# Fitting a minibinder to an RGS domain

How can a small helical protein cover a surface where oily side chains lie among acids and bases? Burying a hydrophobic group usually pays, but burying a polar one costs it its water, so shape and chemistry have to be matched together. That is the problem posed by this site on an RGS domain-containing protein from Anura, the frogs and toads.

The target sequence, which may be one domain of the protein, is: MAFVCTRAKELHASIVTLLHKVELERSFVTSVWYRRKFKTSASQKDILRWNESFSQLLRNKEGRCTFHTFLQSEFSEENLEFWEACEEYKCTRSEKSLPIKAQGIFQKFLKIGAPKEVNIDHQTRDLTYQQMSHPSKSCFDVAQEQARILMEKDSYPRFLKSTVYKELLRQSSLRTVKLCLTRGES

The starting minibinder, 90 residues long, is: SARERRFFLNNRLKRMRKLLPALYRFLPEDREALREARRRGGRSGAAEARRLEALIALVERYIRELKELIADMERQDRELAAEIAREEAQ

Backbone model:
């Protein structure tokens, strides 16, 4: 088990590195788009807070956008999309619209074979399905927490080590230094 | 726990499975580029052909290794599923 896990991590990293390198080499336009996707209006203070906890990353709109880009590069963006859909669902004001919204979320993310199927265990999927006949605002809470834990323990540590995060932090530091150097010119 | 281990294994397996189509998409374009480099010839074409041959071989090796690893991970998933079933029967 530990041996196969180590092989999986090493092979995944090698393949993702190769695919990223090839994508950059094939397209100058793609390279320009990568640089634009590394741009954000978030302050250095905000970017540093993303490293403090996954909750801080999720609380911040620019953080979620940046993390979504990272997840796309790892073929796992559905986890954040599901988490966000559940947040919106819980803010639903009309009880009459809950069944329609709940069914939409289930069909998109939770049904076996769904177009954006997330990783939840079968017990959680079954319990959530049973609630679809009488959906409450809390019907996705267990599934949503599983997606959050998955991202926090798996994707988030890799995001903090990623070129995406490191380059954003470096760019924000350069902006901060520039601002400090020009303040005395007034 | 076995349930927690299976949860993270399934996530990794899903991501590994998604790498296969990404690797396969890669091959037609590089094989076409290799044919073009061979047609061009000369020192420049020969050098590019060698580079592309090495790259295609690497991608093909990764495809083989990835398929083998996915099969091993699928076996582990079945073992964890059986372990969970035994625990729930108690």

Every structure here, and every gain, loss or tie, is a computational estimate rather than a measurement. Each variant is made from and compared with the parent, the best design up to that point. Substitutions are always in the binder.

## 1. F7N and K18L

On the binder's first helix, F7 lies against target N119, I120, Q146 and L150. Binder K18 forms a salt bridge with target E78, rests on F75 and hydrogen-bonds to its backbone. Are F7N and K18L together predicted to strengthen or weaken binding?

They are predicted to weaken it, so the starting design stays. No reliable pose emerges. The loss of an aromatic surface, a charge pair or both could be responsible.

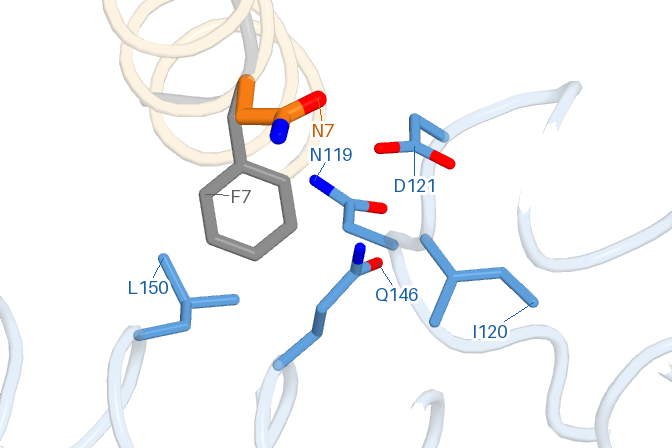
F7N laid onto the parent's pose, with the old side chain gray, the new one orange, and target residues including N119, I120 and L150 blue. Throughout, dashed lines are the polar contacts of just the one model drawn; the discussion ignores those that don't recur across predictions.

## 2. M16Y and L19A

Further along that helix, M16 touches target H12, while binder L19 meets target H12, I15 and F75. Do M16Y and L19A compromise binding relative to the parent?

No, the prediction is an improvement, and both are carried forward. Y16 still lies against H12, A19 keeps only F75, and binder A22 now reaches F75 too. A ring may suit the histidine, or a smaller side chain may let the helix settle, but the two effects cannot be separated.

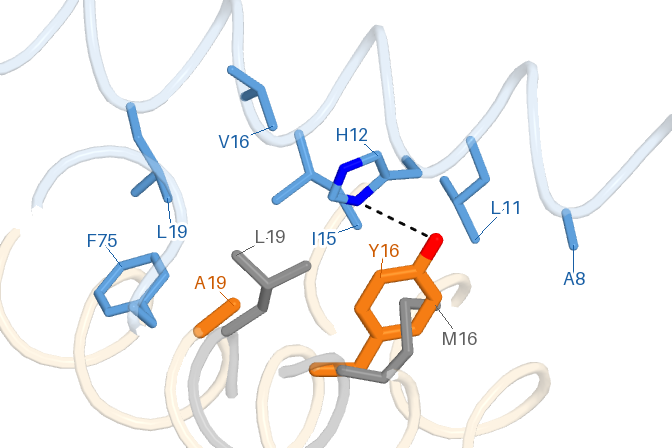
M16Y and L19A beside target H12, I15, L19 and F75.

## 3. F8S and Y62F

Binder F8, on the first helix, covers target L150, K153 and D154. Y62, on the second, contacts target S14 and L18. Suppose F8S and Y62F were present: would this become a poorer binder?

Yes, a far poorer one by prediction, with no dependable pose. Serine gives up a whole ring and phenylalanine only a hydroxyl, which makes F8S the likelier cause, though neither is tested alone.

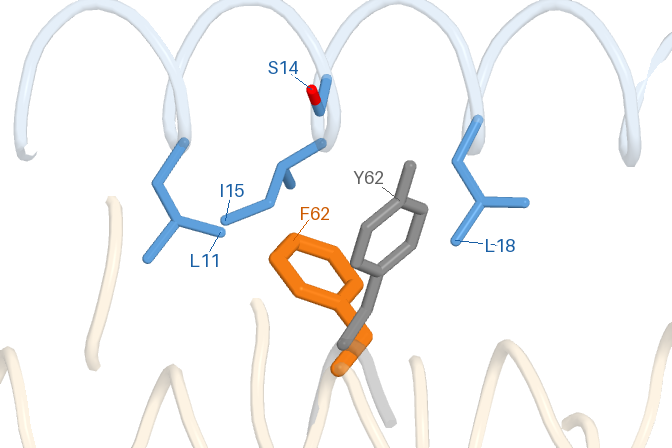
Y62F laid onto the parent's pose, near target L11, S14, I15 and L18.

## 4. K18Y and D72F

Binder K18 still holds target F75 and E78, while D72 on the second helix only grazes target V4. Will K18Y and D72F let the binder engage more strongly?

No, predicted binding is much weaker, and the binder cannot be placed with confidence. Tyrosine cannot replace lysine's charge opposite E78, a plausible cost, although the bulky F72 may also interfere.

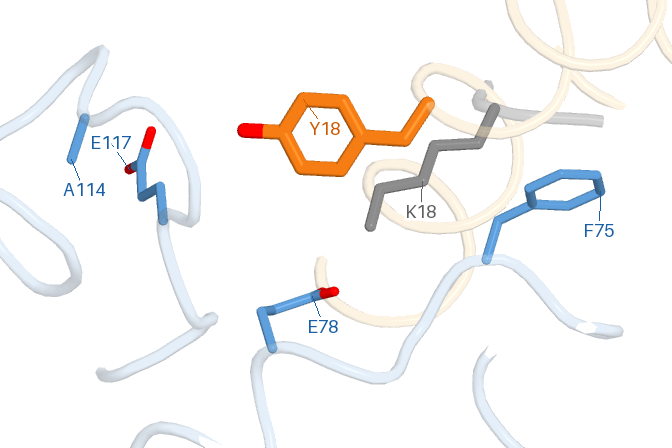
K18Y with target F75, E78, A114 and E117.

## 5. R15T

R15 on the first helix hydrogen-bonds to target H12 and leans on E74 and S76, but it also sits near the target's positively charged R158. Is R15T expected to strengthen or weaken binding?

It is expected to weaken it. Threonine only skims target E74, F75 and S76, and a new contact between binder R12 and target V4 does not compensate. Arginine's reach appears to be worth more than any repulsion it suffers.

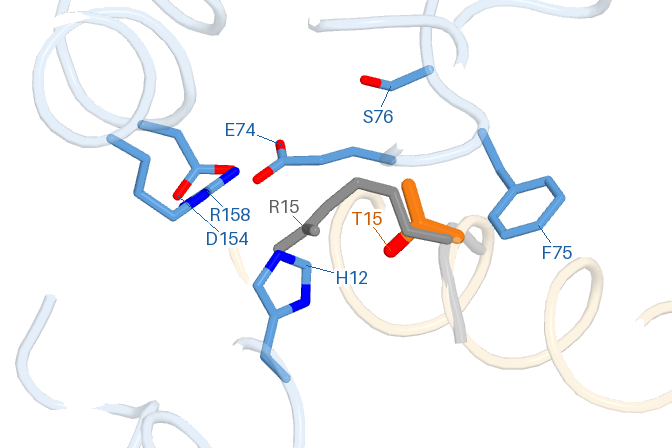
R15T among target H12, E74, S76 and R158.

## 6. Y16L and L55N

Binder Y16 rests on target H12, and L55 on the second helix lightly brushes target V22 and E25. Do Y16L and L55N compromise binding?

Yes, computed binding falls, and the pose is too uncertain to read. Leucine may fit the histidine less well than a flat ring does, but the short, polar N55 could share the blame.

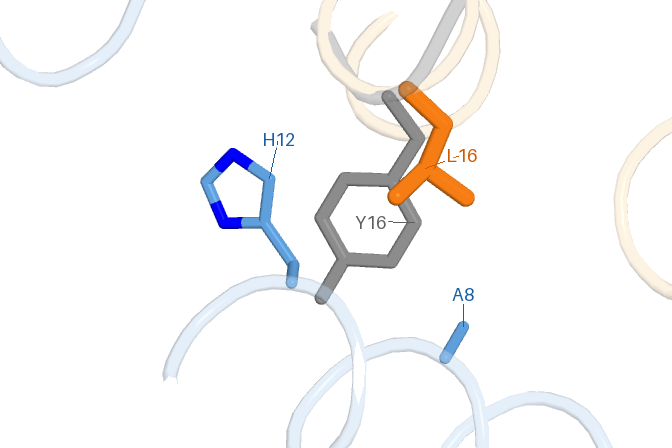
Y16L next to target A8 and H12.

## 7. E79D

E79, late in the binder's second helix, makes no lasting contact with the target. Suppose E79D shortened it: would binding suffer?

No, it is predicted to be about as good as before, and the parent is kept. Aspartate finds no steady partner either, as might be expected of a small change that preserves charge outside the interface.

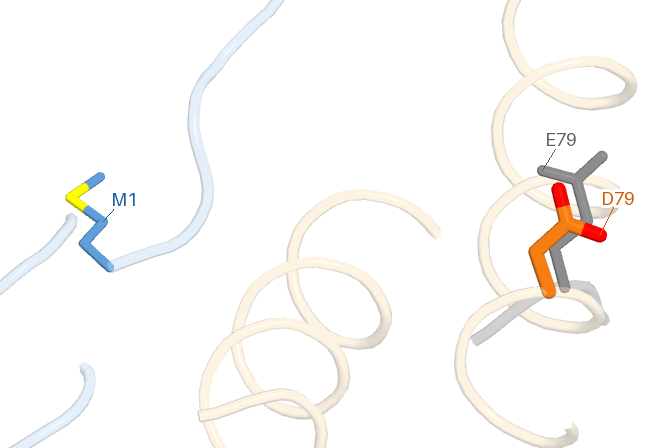
E79D with target M1.

## 8. F7V and R15G

In the parent, F7 sits against target N119 and L150, and R15 reaches target H12, E74 and S76. Will F7V and R15G give a firmer hold?

No, the modelled hold is weaker, with no trustworthy pose. Both substitutions remove contact surface, and glycine also tends to loosen a helix. The result agrees with R15T, though the share due to F7V is unknown.

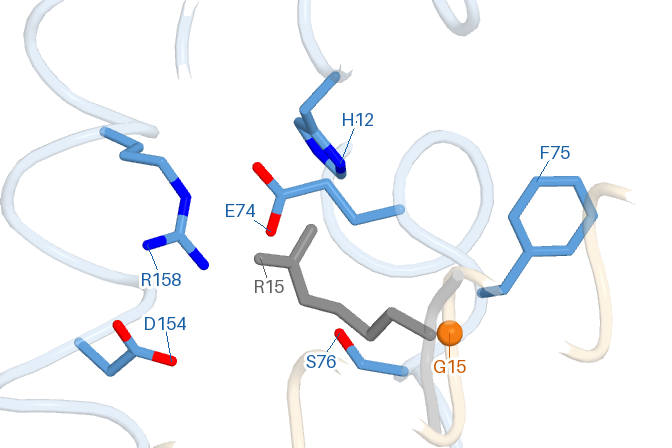
R15G near target H12, E74, S76 and R158.

## 9. F8V and Q76L

Binder F8 spans target L150, K153 and D154, whereas Q76 on the second helix scarcely reaches target M1 and V4. Are F8V and Q76L predicted to strengthen or weaken binding?

They are predicted to weaken it greatly, and the bound arrangement is unclear. This is another large loss involving F8, now with a different companion, which suggests that its ring matters without proving it.

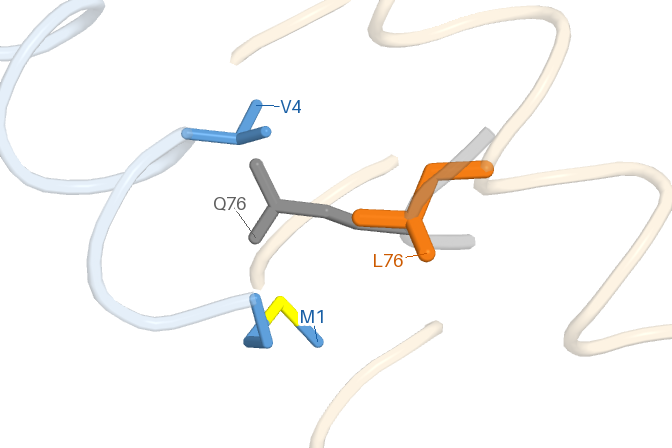
Q76L beside target M1 and V4.

## 10. N11I

N11 on the first helix touches target L150 and hydrogen-bonds to D154. Does N11I compromise binding relative to the parent?

Yes, the predicted loss is severe, and here a single substitution is responsible. There is no reliable pose to inspect. Isoleucine's side chain cannot donate a hydrogen bond, so it probably leaves the D154 carboxylate facing a greasy group, and its branching may fit poorly too.

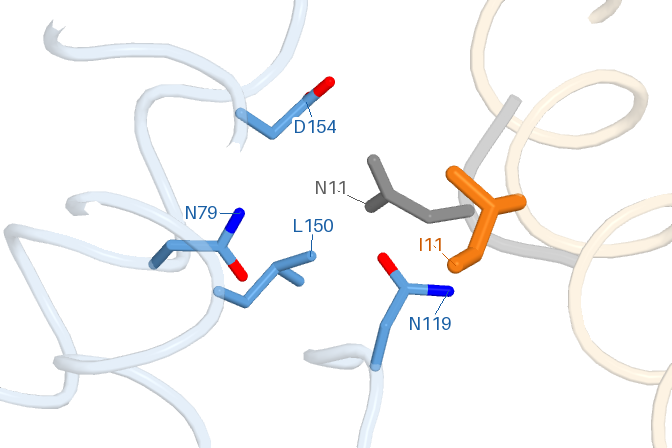
N11I among target N79, N119, L150 and D154.

## 11. V59R and Q76A

On the second helix, V59 makes only glancing contact with target L18, as Q76 does with target M1 and V4. With V59R and Q76A in place, would this be a poorer binder?

No, it is computed to be about as good, and the parent stays. R59 lies against L18 but approaches the like charge of target R26, while A76 just brushes M1. New contacts elsewhere include a salt bridge from binder R25 to target E23. The gains and costs may cancel, or may all be small.

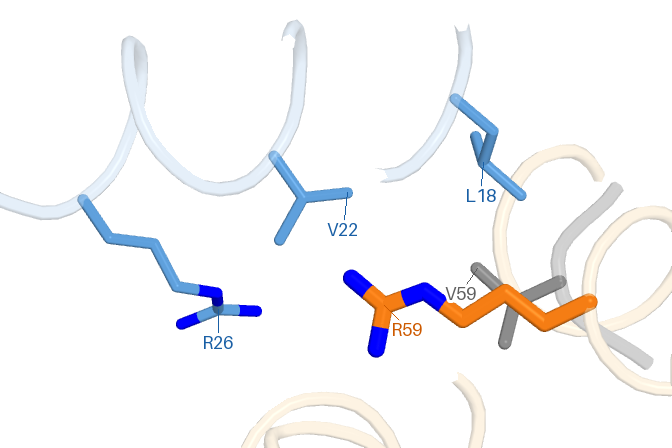
V59R with target L18, V22 and R26.

## 12. F26L and L55R

F26 on the first helix presses against target L19, V22 and R26, and binder L55 hardly meets target V22 and E25. Will F26L and L55R let the binder engage more strongly?

Yes, far more strongly by prediction, and this variant becomes the parent. L26 keeps L19 and V22 and makes a backbone hydrogen bond to R26. R55 rests on V22 and forms a salt bridge with E25, despite the nearby R26. Binder Y62 also gains target L11 and I15, while binder R15 loses its hydrogen bond to H12. Arginine seems well suited to a spot with a hydrophobic residue beside an acid, but the credit belongs to the pair.

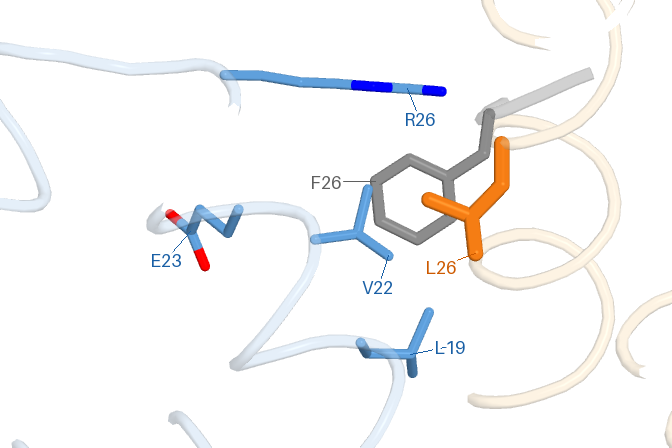
F26L near target L19, V22, E23 and R26.

## 13. R51H and Y62Q

On the second helix, R51 pairs with target E25, and Y62 now covers target L11, S14, I15 and L18. Should R51H and Y62Q strengthen or weaken binding?

The prediction is that they weaken it. H51 gives up the salt bridge and barely reaches E25. Q62 hydrogen-bonds to S14 and keeps I15 but loses the leucines. The new polar bond apparently cannot repay the combined loss of charge pairing and hydrophobic cover.

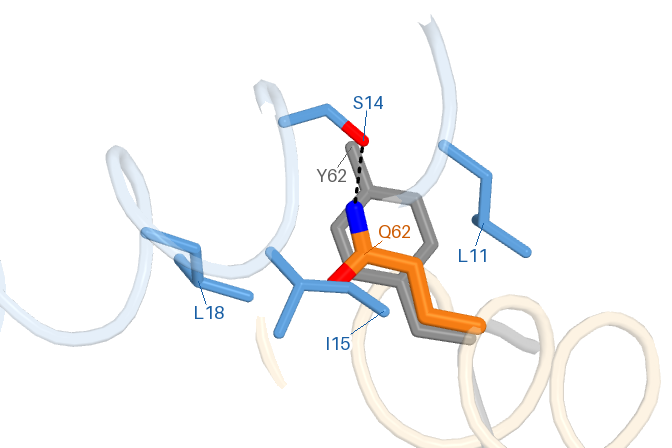
Y62Q facing target L11, S14, I15 and L18.

## 14. F8I and R55L

Binder F8 lies over target L150, K153 and D154, and R55 engages target V22 and E25. Do F8I and R55L compromise binding?

Yes, predicted binding drops sharply, and no pose is convincing. Returning to leucine removes the charge opposite E25, and branched isoleucine may be a poor stand-in for a broad ring. Either or both could explain the drop.

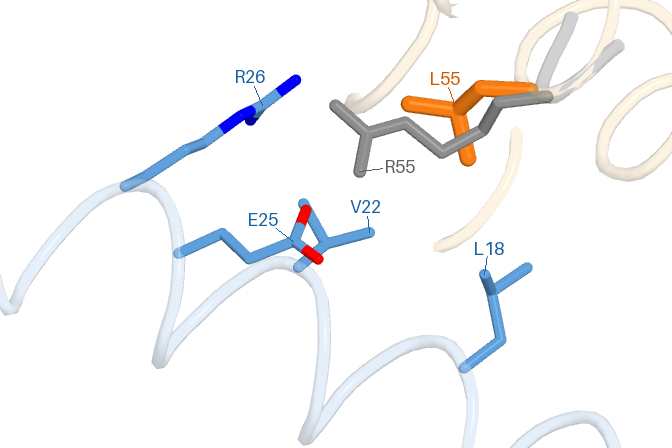
R55L beside target L18, V22, E25 and R26.

## 15. R12T

R12 on the first helix lies near target A8 and K9 in the starting design, but has no steady partner in the parent. Suppose R12T were present: would the binder be poorer?

No, it is predicted to be better, and the substitution is carried forward. T12 nestles against target V4. A compact side chain with a methyl group probably suits that valine better than a long, mobile, charged one.

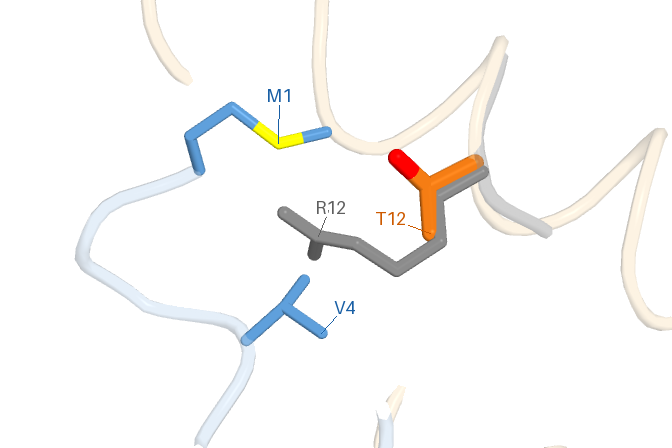
R12T with target M1 and V4.

## 16. N10Q and N11H

N10 on the first helix just grazes target N119. Its neighbour N11 contacts target N119 and L150 and hydrogen-bonds to D154. Will N10Q and N11H tighten binding?

No, modelled binding is about as strong, so the parent is unchanged. Q10 stays marginal, while H11 preserves the asparagine's contacts, including the bond to D154. Nearby, binder K14 gains a hydrogen bond and K18 loses one. Set beside N11I, this suggests that position 11 needs a hydrogen-bond donor more than asparagine itself.

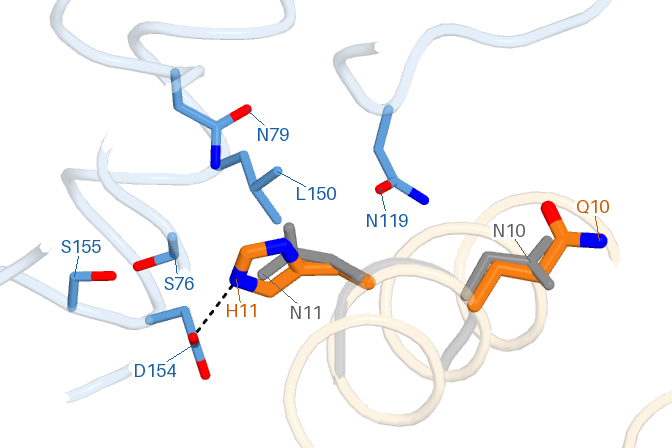
N10Q and N11H near target N79, N119, L150 and D154.

## 17. R5E

R5, early in the first helix, has only faint contact with target F3. Is the charge reversal R5E predicted to strengthen or weaken binding?

Neither; predicted binding stays about the same, and R5 is retained. Glutamate makes no persistent contact, so charge here seems to matter little.

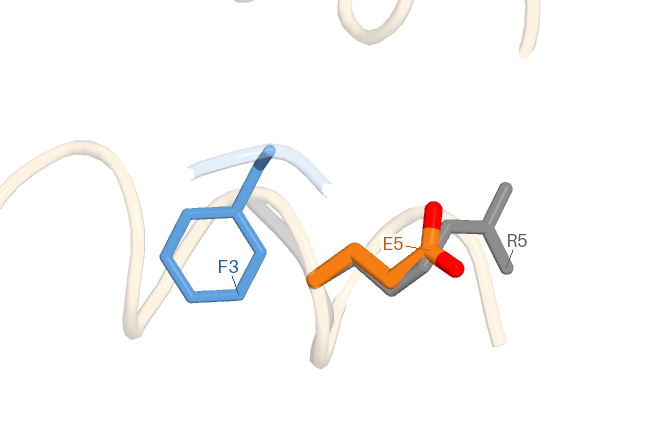
R5E with target F3.

## 18. Y16T and Y62I

Binder Y16 leans on target H12, and Y62 stretches across target L11, S14, I15 and L18. Do Y16T and Y62I compromise binding relative to the parent?

Yes, they are predicted to, and neither is kept. T16 hydrogen-bonds to H12, but I62 retains only I15. Other binder residues take up some of the slack, with L26 reaching target L18 and L66 reaching L11, yet this seems too little to replace the rings.

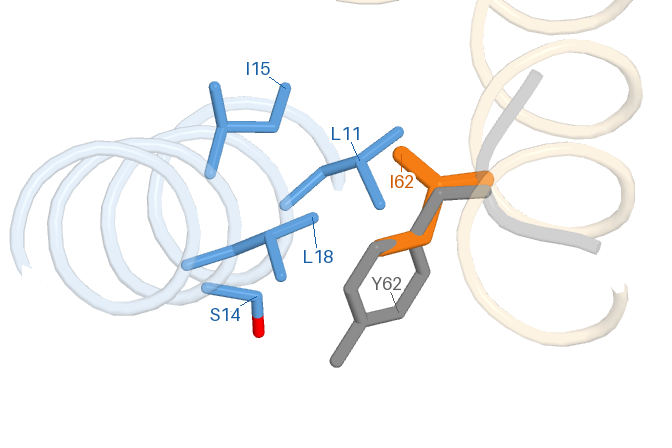
Y62I opposite target L11, S14, I15 and L18.

## What this target wants

The best design is variant 15, which carries R12T, M16Y, L19A, F26L and L55R. It is predicted to bind far better than the start, with a confidently modelled interface.

Its sequence is: SARERRFFLNNTLKRYRKALPALYRLLPEDREALREARRRGGRSGAAEARRLEARIALVERYIRELKELIADMERQDRELAAEIAREEAQ

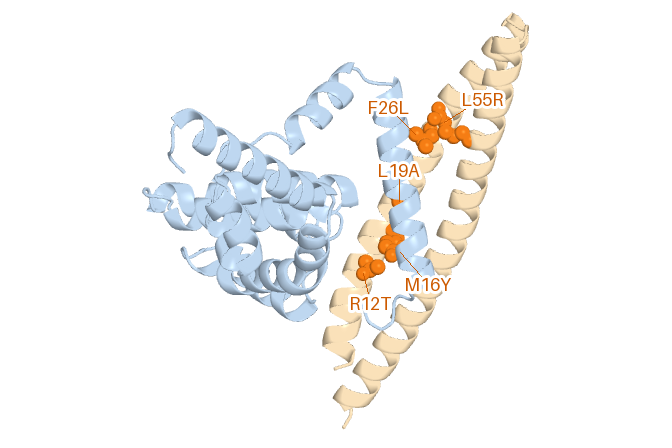
The final complex, with the target pale blue, the binder pale orange and the side chains that differ from the start as orange spheres.

On the binder's first helix, the predictions favor aromatic rings at 7 and especially 8, over target L150, and a hydrogen-bond donor at 11, asparagine or histidine, for target D154. They favor long, basic side chains at 15 and 18, facing target E74 and E78, and a compact threonine at 12 beside target V4. Tyrosine at 16 with alanine at 19 suits the surface around target H12 and F75.

On the second helix, they favor tyrosine at 62 across target L11, I15 and L18, and arginines at 51 and 55 for target E25, with the first helix's L26 alongside. The preferences at 11, 12 and 15 rest on single substitutions, whereas the others are inferred from pairs. Binder positions 5, 10, 59, 76 and 79 each accept a change with little predicted effect.

The predictions argue against a hydrophobic residue at 11, a short one at 15, removing the positive charges that face target acids, and trading the rings at 7, 8, 16 and 62 for smaller side chains. Bulk is not favored everywhere, however, since the best design has smaller residues than the start at 12, 19 and 26.